Target, a DUF982 domain-containing protein from Mesorhizobium: MQDVLFSHPVVLDLQPTGHRKVESAWQAIEAMQDAWPDHPGSGQAYRRALRTCRDALDGWQSGNSCRRAFVKAARAARIIAPGA

Starting binder, a 119-residue nanobody: QVKLQESGGGLVQPGESLTLSCAVSVRLGSLLTVGWYRQAPGKQREMVASIFVGVLTSYLDSVKGRFTVSRDNTKNTVKLQMNSLKPEDTAIYYCNAQKRRGNSVVDYWGQGTQVTVSS

This is the structural model for those sequences.
Amino acid sequence: MQDVLFSHPVVLDLQPTGHRKVESAWQAIEAMQDAWPDHPGSGQAYRRALRTCRDALDGWQSGNSCRRAFVKAARAARIIAPGA
Amino acid sequence: QVKLQESGGGLVQPGESLTLSCAVSVRLGSLLTVGWYRQAPGKQREMVASIFVGVLTSYLDSVKGRFTVSRDNTKNTVKLQMNSLKPEDTAIYYCNAQKRRGNSVVDYWGQGTQVTVSS
């Protein structure tokens, strides 16, 4: 696996710890693993973001696809920073 | 270091079931991937089933619908339910875990448990 940089950071608003800048597929997976809000069951957006970021690390998806899927998951979890 | 210990292997007849269990020495939530590989005599080790970040499961095509991988975070165990076993499923089954270390991924392996399906 080789990391894939985002063209632009994604900024998460994680209460109470504050903002977290995510700049790559690895950082996205780390955030989804250790910082994601506990919601009932796995959301479809969450699962798609994990799959797309994993596929990006394996060279089967672009950084733009990974970033878009990650943003959708963050919006569904209501942790995208305002003005993003 | 991650230590893995398999159990539940044995000798069975075709069509029977087995459940493999893997005791893991660290919190399952600290691992990127957990899963099962197998190796038959004279063949390369192949992935059978895996769980990525506790959510995404993947299966070898020949075991889909017959095998189910799961994990129990409370007991720190990974299980493989094997149904409708066939002689071609005969192999040593290995528990595997992957953990990120910096910019690399480190694999950890158990010692293996034999599964034999008589012809």

The target site is mostly helical. W26, I29, Y46 and L50 offer nonpolar surface, with E30, Q33 and D34 forming a polar, acidic patch and R47, R51 and R54 a basic one. The N-terminal loop lies alongside.

Every structure and outcome here comes from computation rather than measurement. Numbering is sequential along each chain, with no antibody scheme. Each mutant is built from, and compared with, the best binder so far, called the reference.

## Mutant 1

In the binder's CDR2, F52 contacts target I29 and R54, V53 contacts Q33 and L50, and V55 contacts R47 and L50. Should I prioritize F52L, V53L and V55A together?

Prediction: No; binding falls sharply. The mutant has no reliable bound position, so contacts cannot show which substitution is responsible.

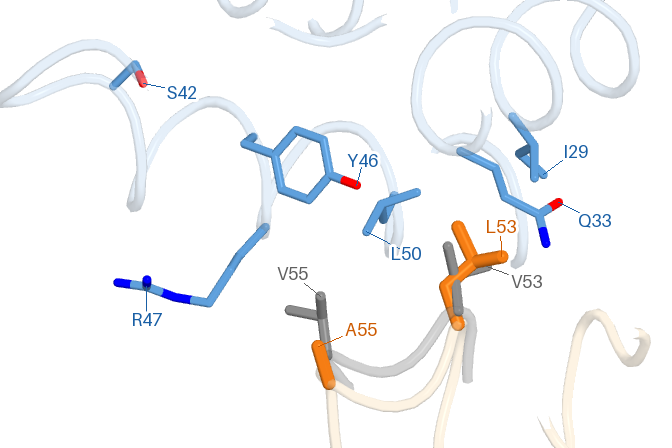
V53L and V55A near target Q33, R47 and L50, with old side chains gray, new ones orange and target residues blue. In every panel, a dashed line is a polar contact in that particular model; some don't hold up in repeat predictions, and the text doesn't count them.

## Mutant 2

Binder V53 rests against target Q33 and L50. Does the V53A mutant bind better or worse than the reference?

Prediction: Neither; binding looks about equal. Alanine reaches both partners, suggesting that a small side chain suffices. The reference keeps valine.

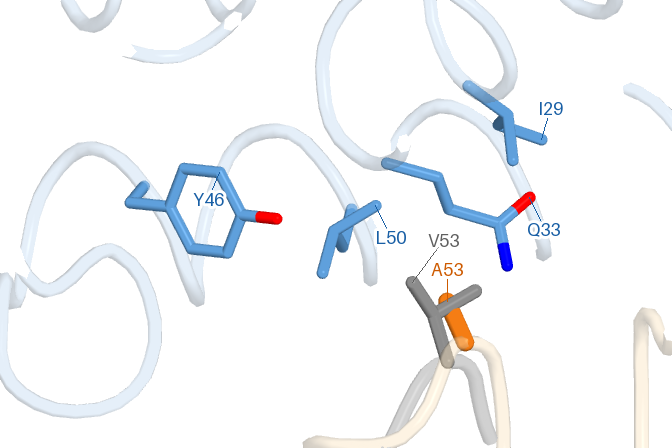
V53A beside target Q33 and L50.

## Mutant 3

The backbone of CDR1 residue L31 hydrogen-bonds to target Q33. Would L31V hurt the binder's grip?

Prediction: No, binding should hold steady. The bond persists, plausibly because it does not use the side chain. The reference is unchanged.

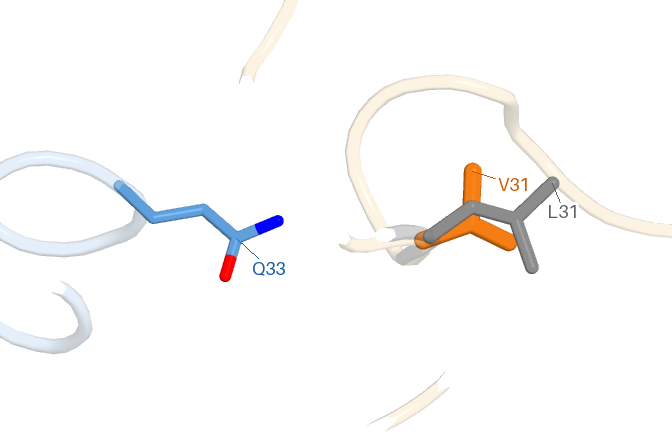
L31V beside target Q33.

## Mutant 4

Binder L32 contacts target W26, V55 contacts R47 and L50, and S58 grazes R54. With L32P, V55P and S58T, does the binder hold on any differently?

Prediction: Yes, it holds far less well, and no convincing complex emerges. Proline restricts the backbone and lacks an amide hydrogen, so it may disturb V55's backbone hydrogen bond to target R47, though no substitution is isolated.

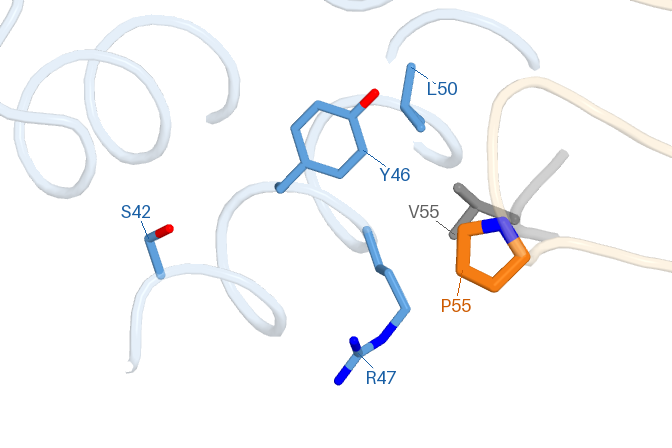
V55P near target Y46, R47 and L50.

## Mutant 5

Binder G29 makes a backbone hydrogen bond to target Q33, while F52 and V53 cover I29, Q33, L50 and R54. Is complex formation favoured or disfavoured by G29N, F52L and V53I?

Prediction: Disfavoured. All three positions keep their partners and L52 adds target L50, but binder V55 and L56 lose their packing against R47. The reshaped side chains may shift CDR2.

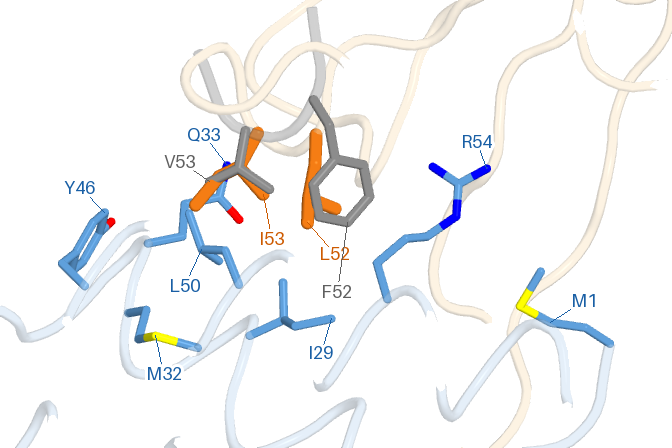
V53I and F52L among target I29, Q33, L50 and R54.

## Mutant 6

Binder V53 and V55 share target L50 and touch Q33 and R47 respectively; S58 just reaches R54. Is a mutant with V53L, V55T and S58D worth prioritizing?

Prediction: Not particularly; binding is about unchanged, and the reference stays. D58 forms a salt bridge with target R54, but L53 loses L50, T55 loses R47, and binder L31 and F52 also shed contacts. Gains and losses may cancel.

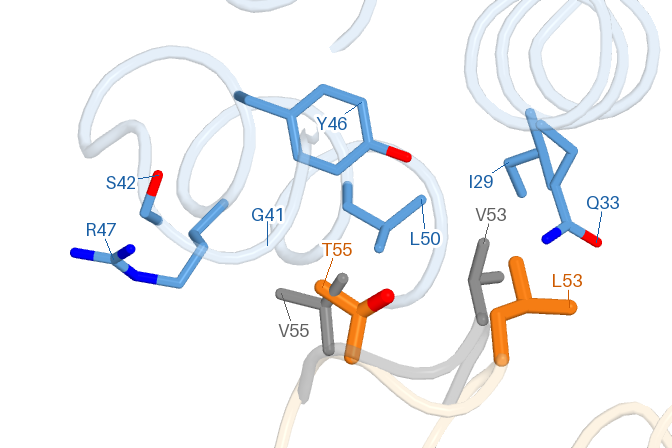
V55T and V53L near target Q33, R47 and L50.

## Mutant 7

Binder L56 lies against target R47, L50 and R51, and S58 brushes R54. In CDR3, R100 contacts target W26 and pairs with E30. With L56I, S58V and R100H, does the nanobody bind the target better or worse than the reference does?

Prediction: Much worse, with no dependable binding geometry. Histidine is shorter than arginine and mostly neutral, so losing the salt bridge is one possible cause.

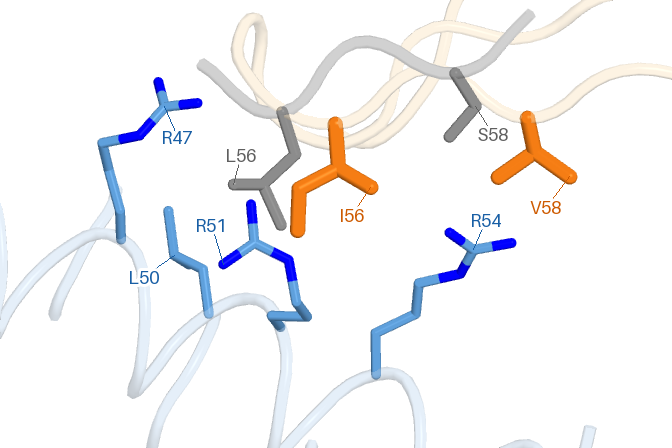
L56I and S58V facing target R47, L50, R51 and R54.

## Mutant 8

Binder G29 bonds through its backbone to target Q33, S58 skims R54, and G102 has no lasting contact. Would G29S, S58D and G102Y weaken the grip?

Prediction: No, they would improve it, and this becomes the reference. D58 forms salt bridges with target R51 and R54, while binder R100 gains bonds to Q33 and D34. S29 only grazes Q33 and Y102 finds no steady partner, so charge pairing is the likeliest explanation, though it is not isolated.

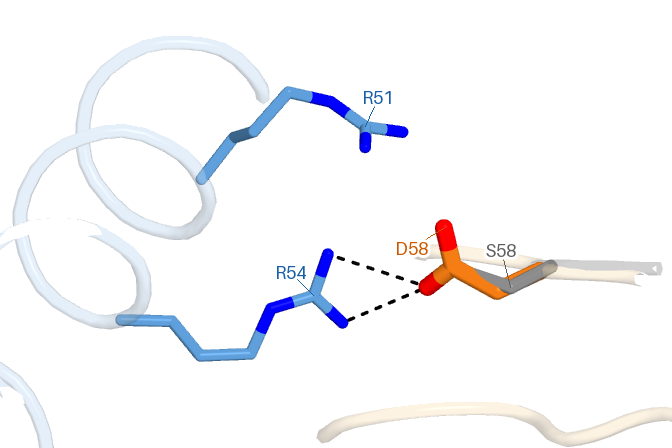
S58D beside target R51 and R54.

## Mutant 9

Binder V53 still touches target Q33 and L50. If we swap in V53I, does the hold change?

Prediction: Yes, it weakens. I53 keeps only L50, binder L31 and R100 lose their bonds to Q33, and R100 loses D34. Although V55 gains packing, the extra bulk seems to displace the polar contacts.

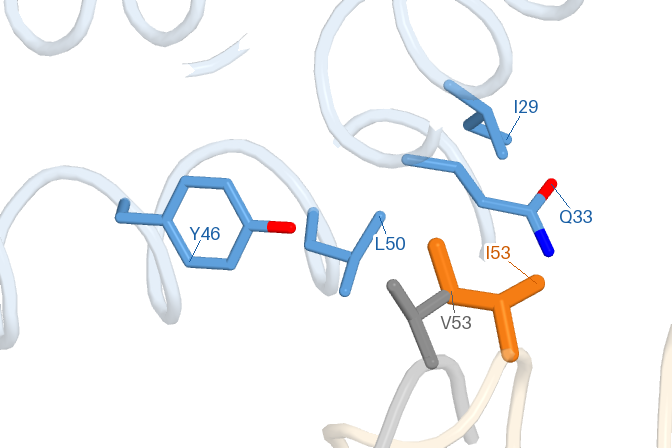
V53I near target Q33 and L50.

## Mutant 10

Binder F52 sits against target I29 and R54. Does F52Y favour or disfavour complex formation?

Prediction: It strongly disfavours it, leaving no credible bound arrangement. Tyrosine adds only a hydroxyl, which suggests this spot lacks either room or a partner for that group.

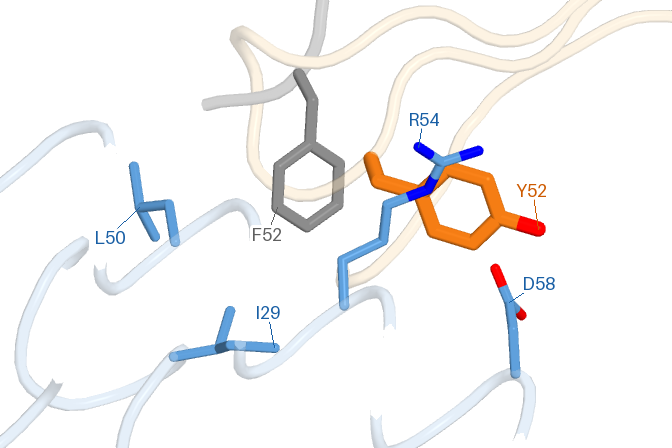
F52Y among target I29, L50 and R54.

## Mutant 11

Binder V55 now contacts target G41, Y46 and R47, and binder D58 pairs with R51 and R54. Should I give V55I with D58R priority?

Prediction: No; binding drops steeply. I55 contacts target Y46 and L50. R58 finds the target's own D55 and D58 but sits near positively charged R54, and the binder loses hydrogen bonds to Q33. Charge reversal probably contributes, although V55I may too.

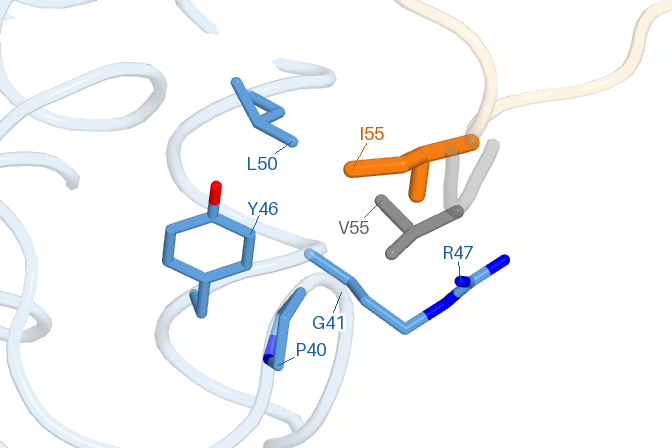
V55I near target G41, Y46, R47 and L50.

## Mutant 12

Binder T33 has no stable target contact, while V105 touches target W26. Is binding better or worse with T33V and V105P?

Prediction: Better, and both join the reference. P105 touches target M1 as well as W26, and binder Y102 hydrogen-bonds to D3, though R100 loses its E30 salt bridge. Proline may steady CDR3; V33 still has no stable contact but could help indirectly.

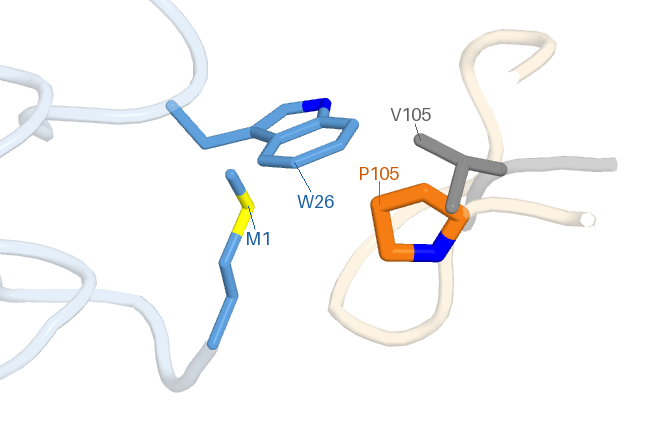
V105P beside target M1 and W26.

## Mutant 13

Binder V55 contacts target Y46, R47 and L50, while R100 engages W26, E30, Q33 and D34. Would V55A and R100G hurt the grip?

Prediction: Yes, severely. A55 retains only Y46, G100 hardly reaches W26, and binder Y102 and N103 lose hydrogen bonds to target D3. Removing the arginine plausibly loosens CDR3, on top of the lost CDR2 packing.

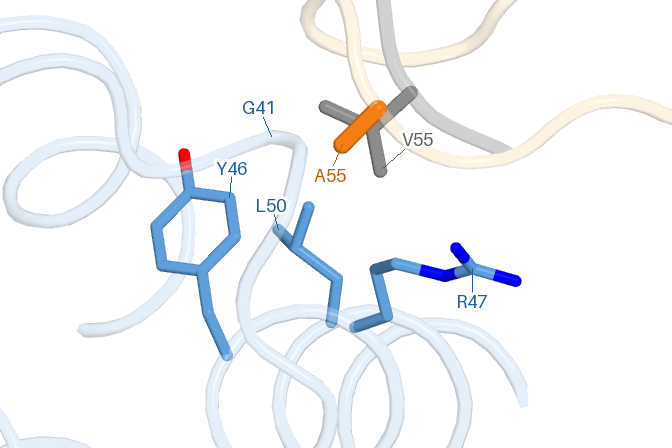
V55A near target Y46, R47 and L50.

## Mutant 14

Binder L56 rests on target R47, L50 and R51; N103 touches Q2 and D3 and hydrogen-bonds to D3's backbone. Does the binder hold on differently with L56D and N103S?

Prediction: Yes, far more weakly, without a trustworthy placement. Despite the positive charges nearby, position 56 may need nonpolar contact with target L50 and the arginine stems. N103S could also contribute.

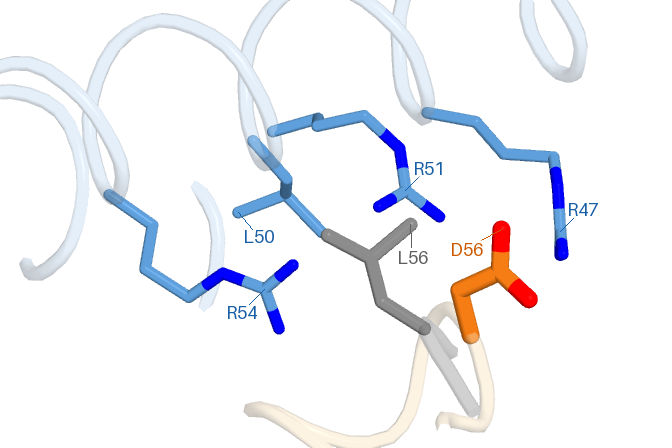
L56D, laid onto the earlier design's pose, near target R47, L50, R51 and R54.

## Mutant 15

Binder N103 lies against target Q2 and D3, bonding to the latter's backbone. Is complex formation favoured or disfavoured by N103L?

Prediction: Favoured, making this the reference. Leucine contacts target M1, D3 and W26, and binder R100 regains its E30 salt bridge. The added nonpolar packing appears to outweigh the lost hydrogen bond.

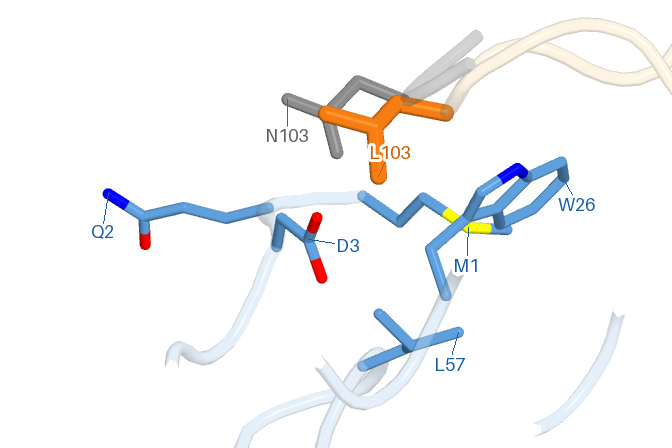
N103L among target M1, Q2, D3 and W26.

## Mutant 16

Binder R101 lightly touches target W26, and L103 contacts M1, D3 and W26. Should I prioritize R101N with L103F?

Prediction: No; binding falls a long way. N101 has no steady partner, F103 loses M1, and binder R100 loses W26 and E30. Either the larger ring or the change at 101 may rearrange CDR3.

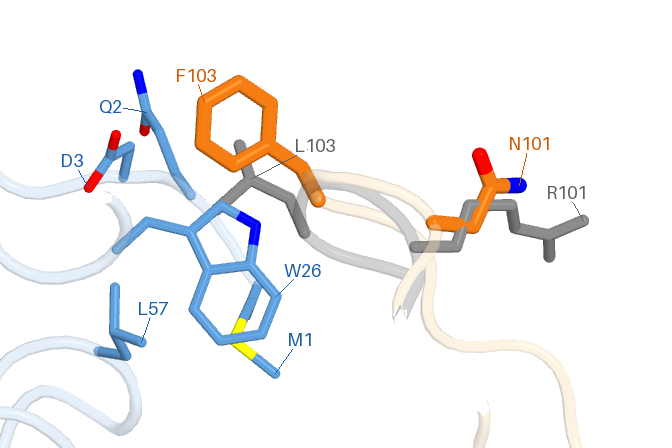
L103F and R101N near target M1, D3 and W26.

## The resulting design

Mutant 15 is the best overall and is predicted to bind far better than the start. It carries G29S, T33V, S58D, G102Y, N103L and V105P.

Its sequence: QVKLQESGGGLVQPGESLTLSCAVSVRLSSLLVVGWYRQAPGKQREMVASIFVGVLTDYLDSVKGRFTVSRDNTKNTVKLQMNSLKPEDTAIYYCNAQKRRYLSPVDYWGQGTQVTVSS

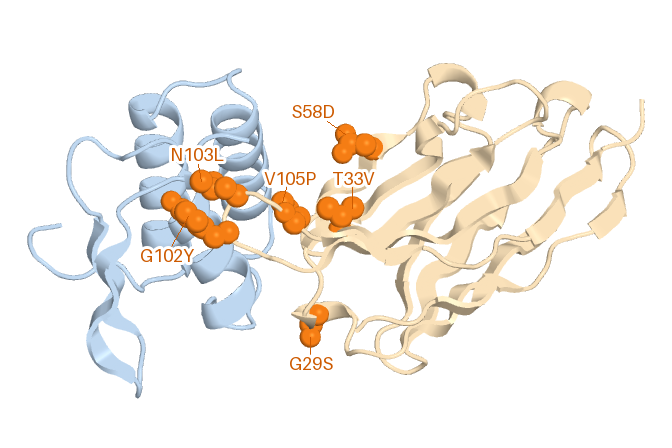
The whole final complex, with the target pale blue, the binder pale orange and side chains that differ from the start as orange spheres.

In CDR2, the predictions favour a closely fitted nonpolar surface: phenylalanine at 52 against target I29 and R54, valine or alanine at 53 against Q33 and L50, valine at 55 against Y46, and leucine at 56 across R47, L50 and R51. Aspartate at binder position 58 complements the basic patch. CDR1 holds target Q33 through the backbone at 29 and 31.

In CDR3, they favour arginine at 100 for target W26, E30, Q33 and D34, tyrosine at 102 for D3, and leucine at 103 and proline at 105 for M1 and W26. The preferences at 52, 53 and 103 rest on single substitutions; the others are inferred from combinations.

The predictions argue directly against tyrosine at 52 and isoleucine at 53. Less certainly, they discourage proline at 32 or 55, an acid at 56, a positive charge at 58, a shorter side chain at 100 and an aromatic ring at 103.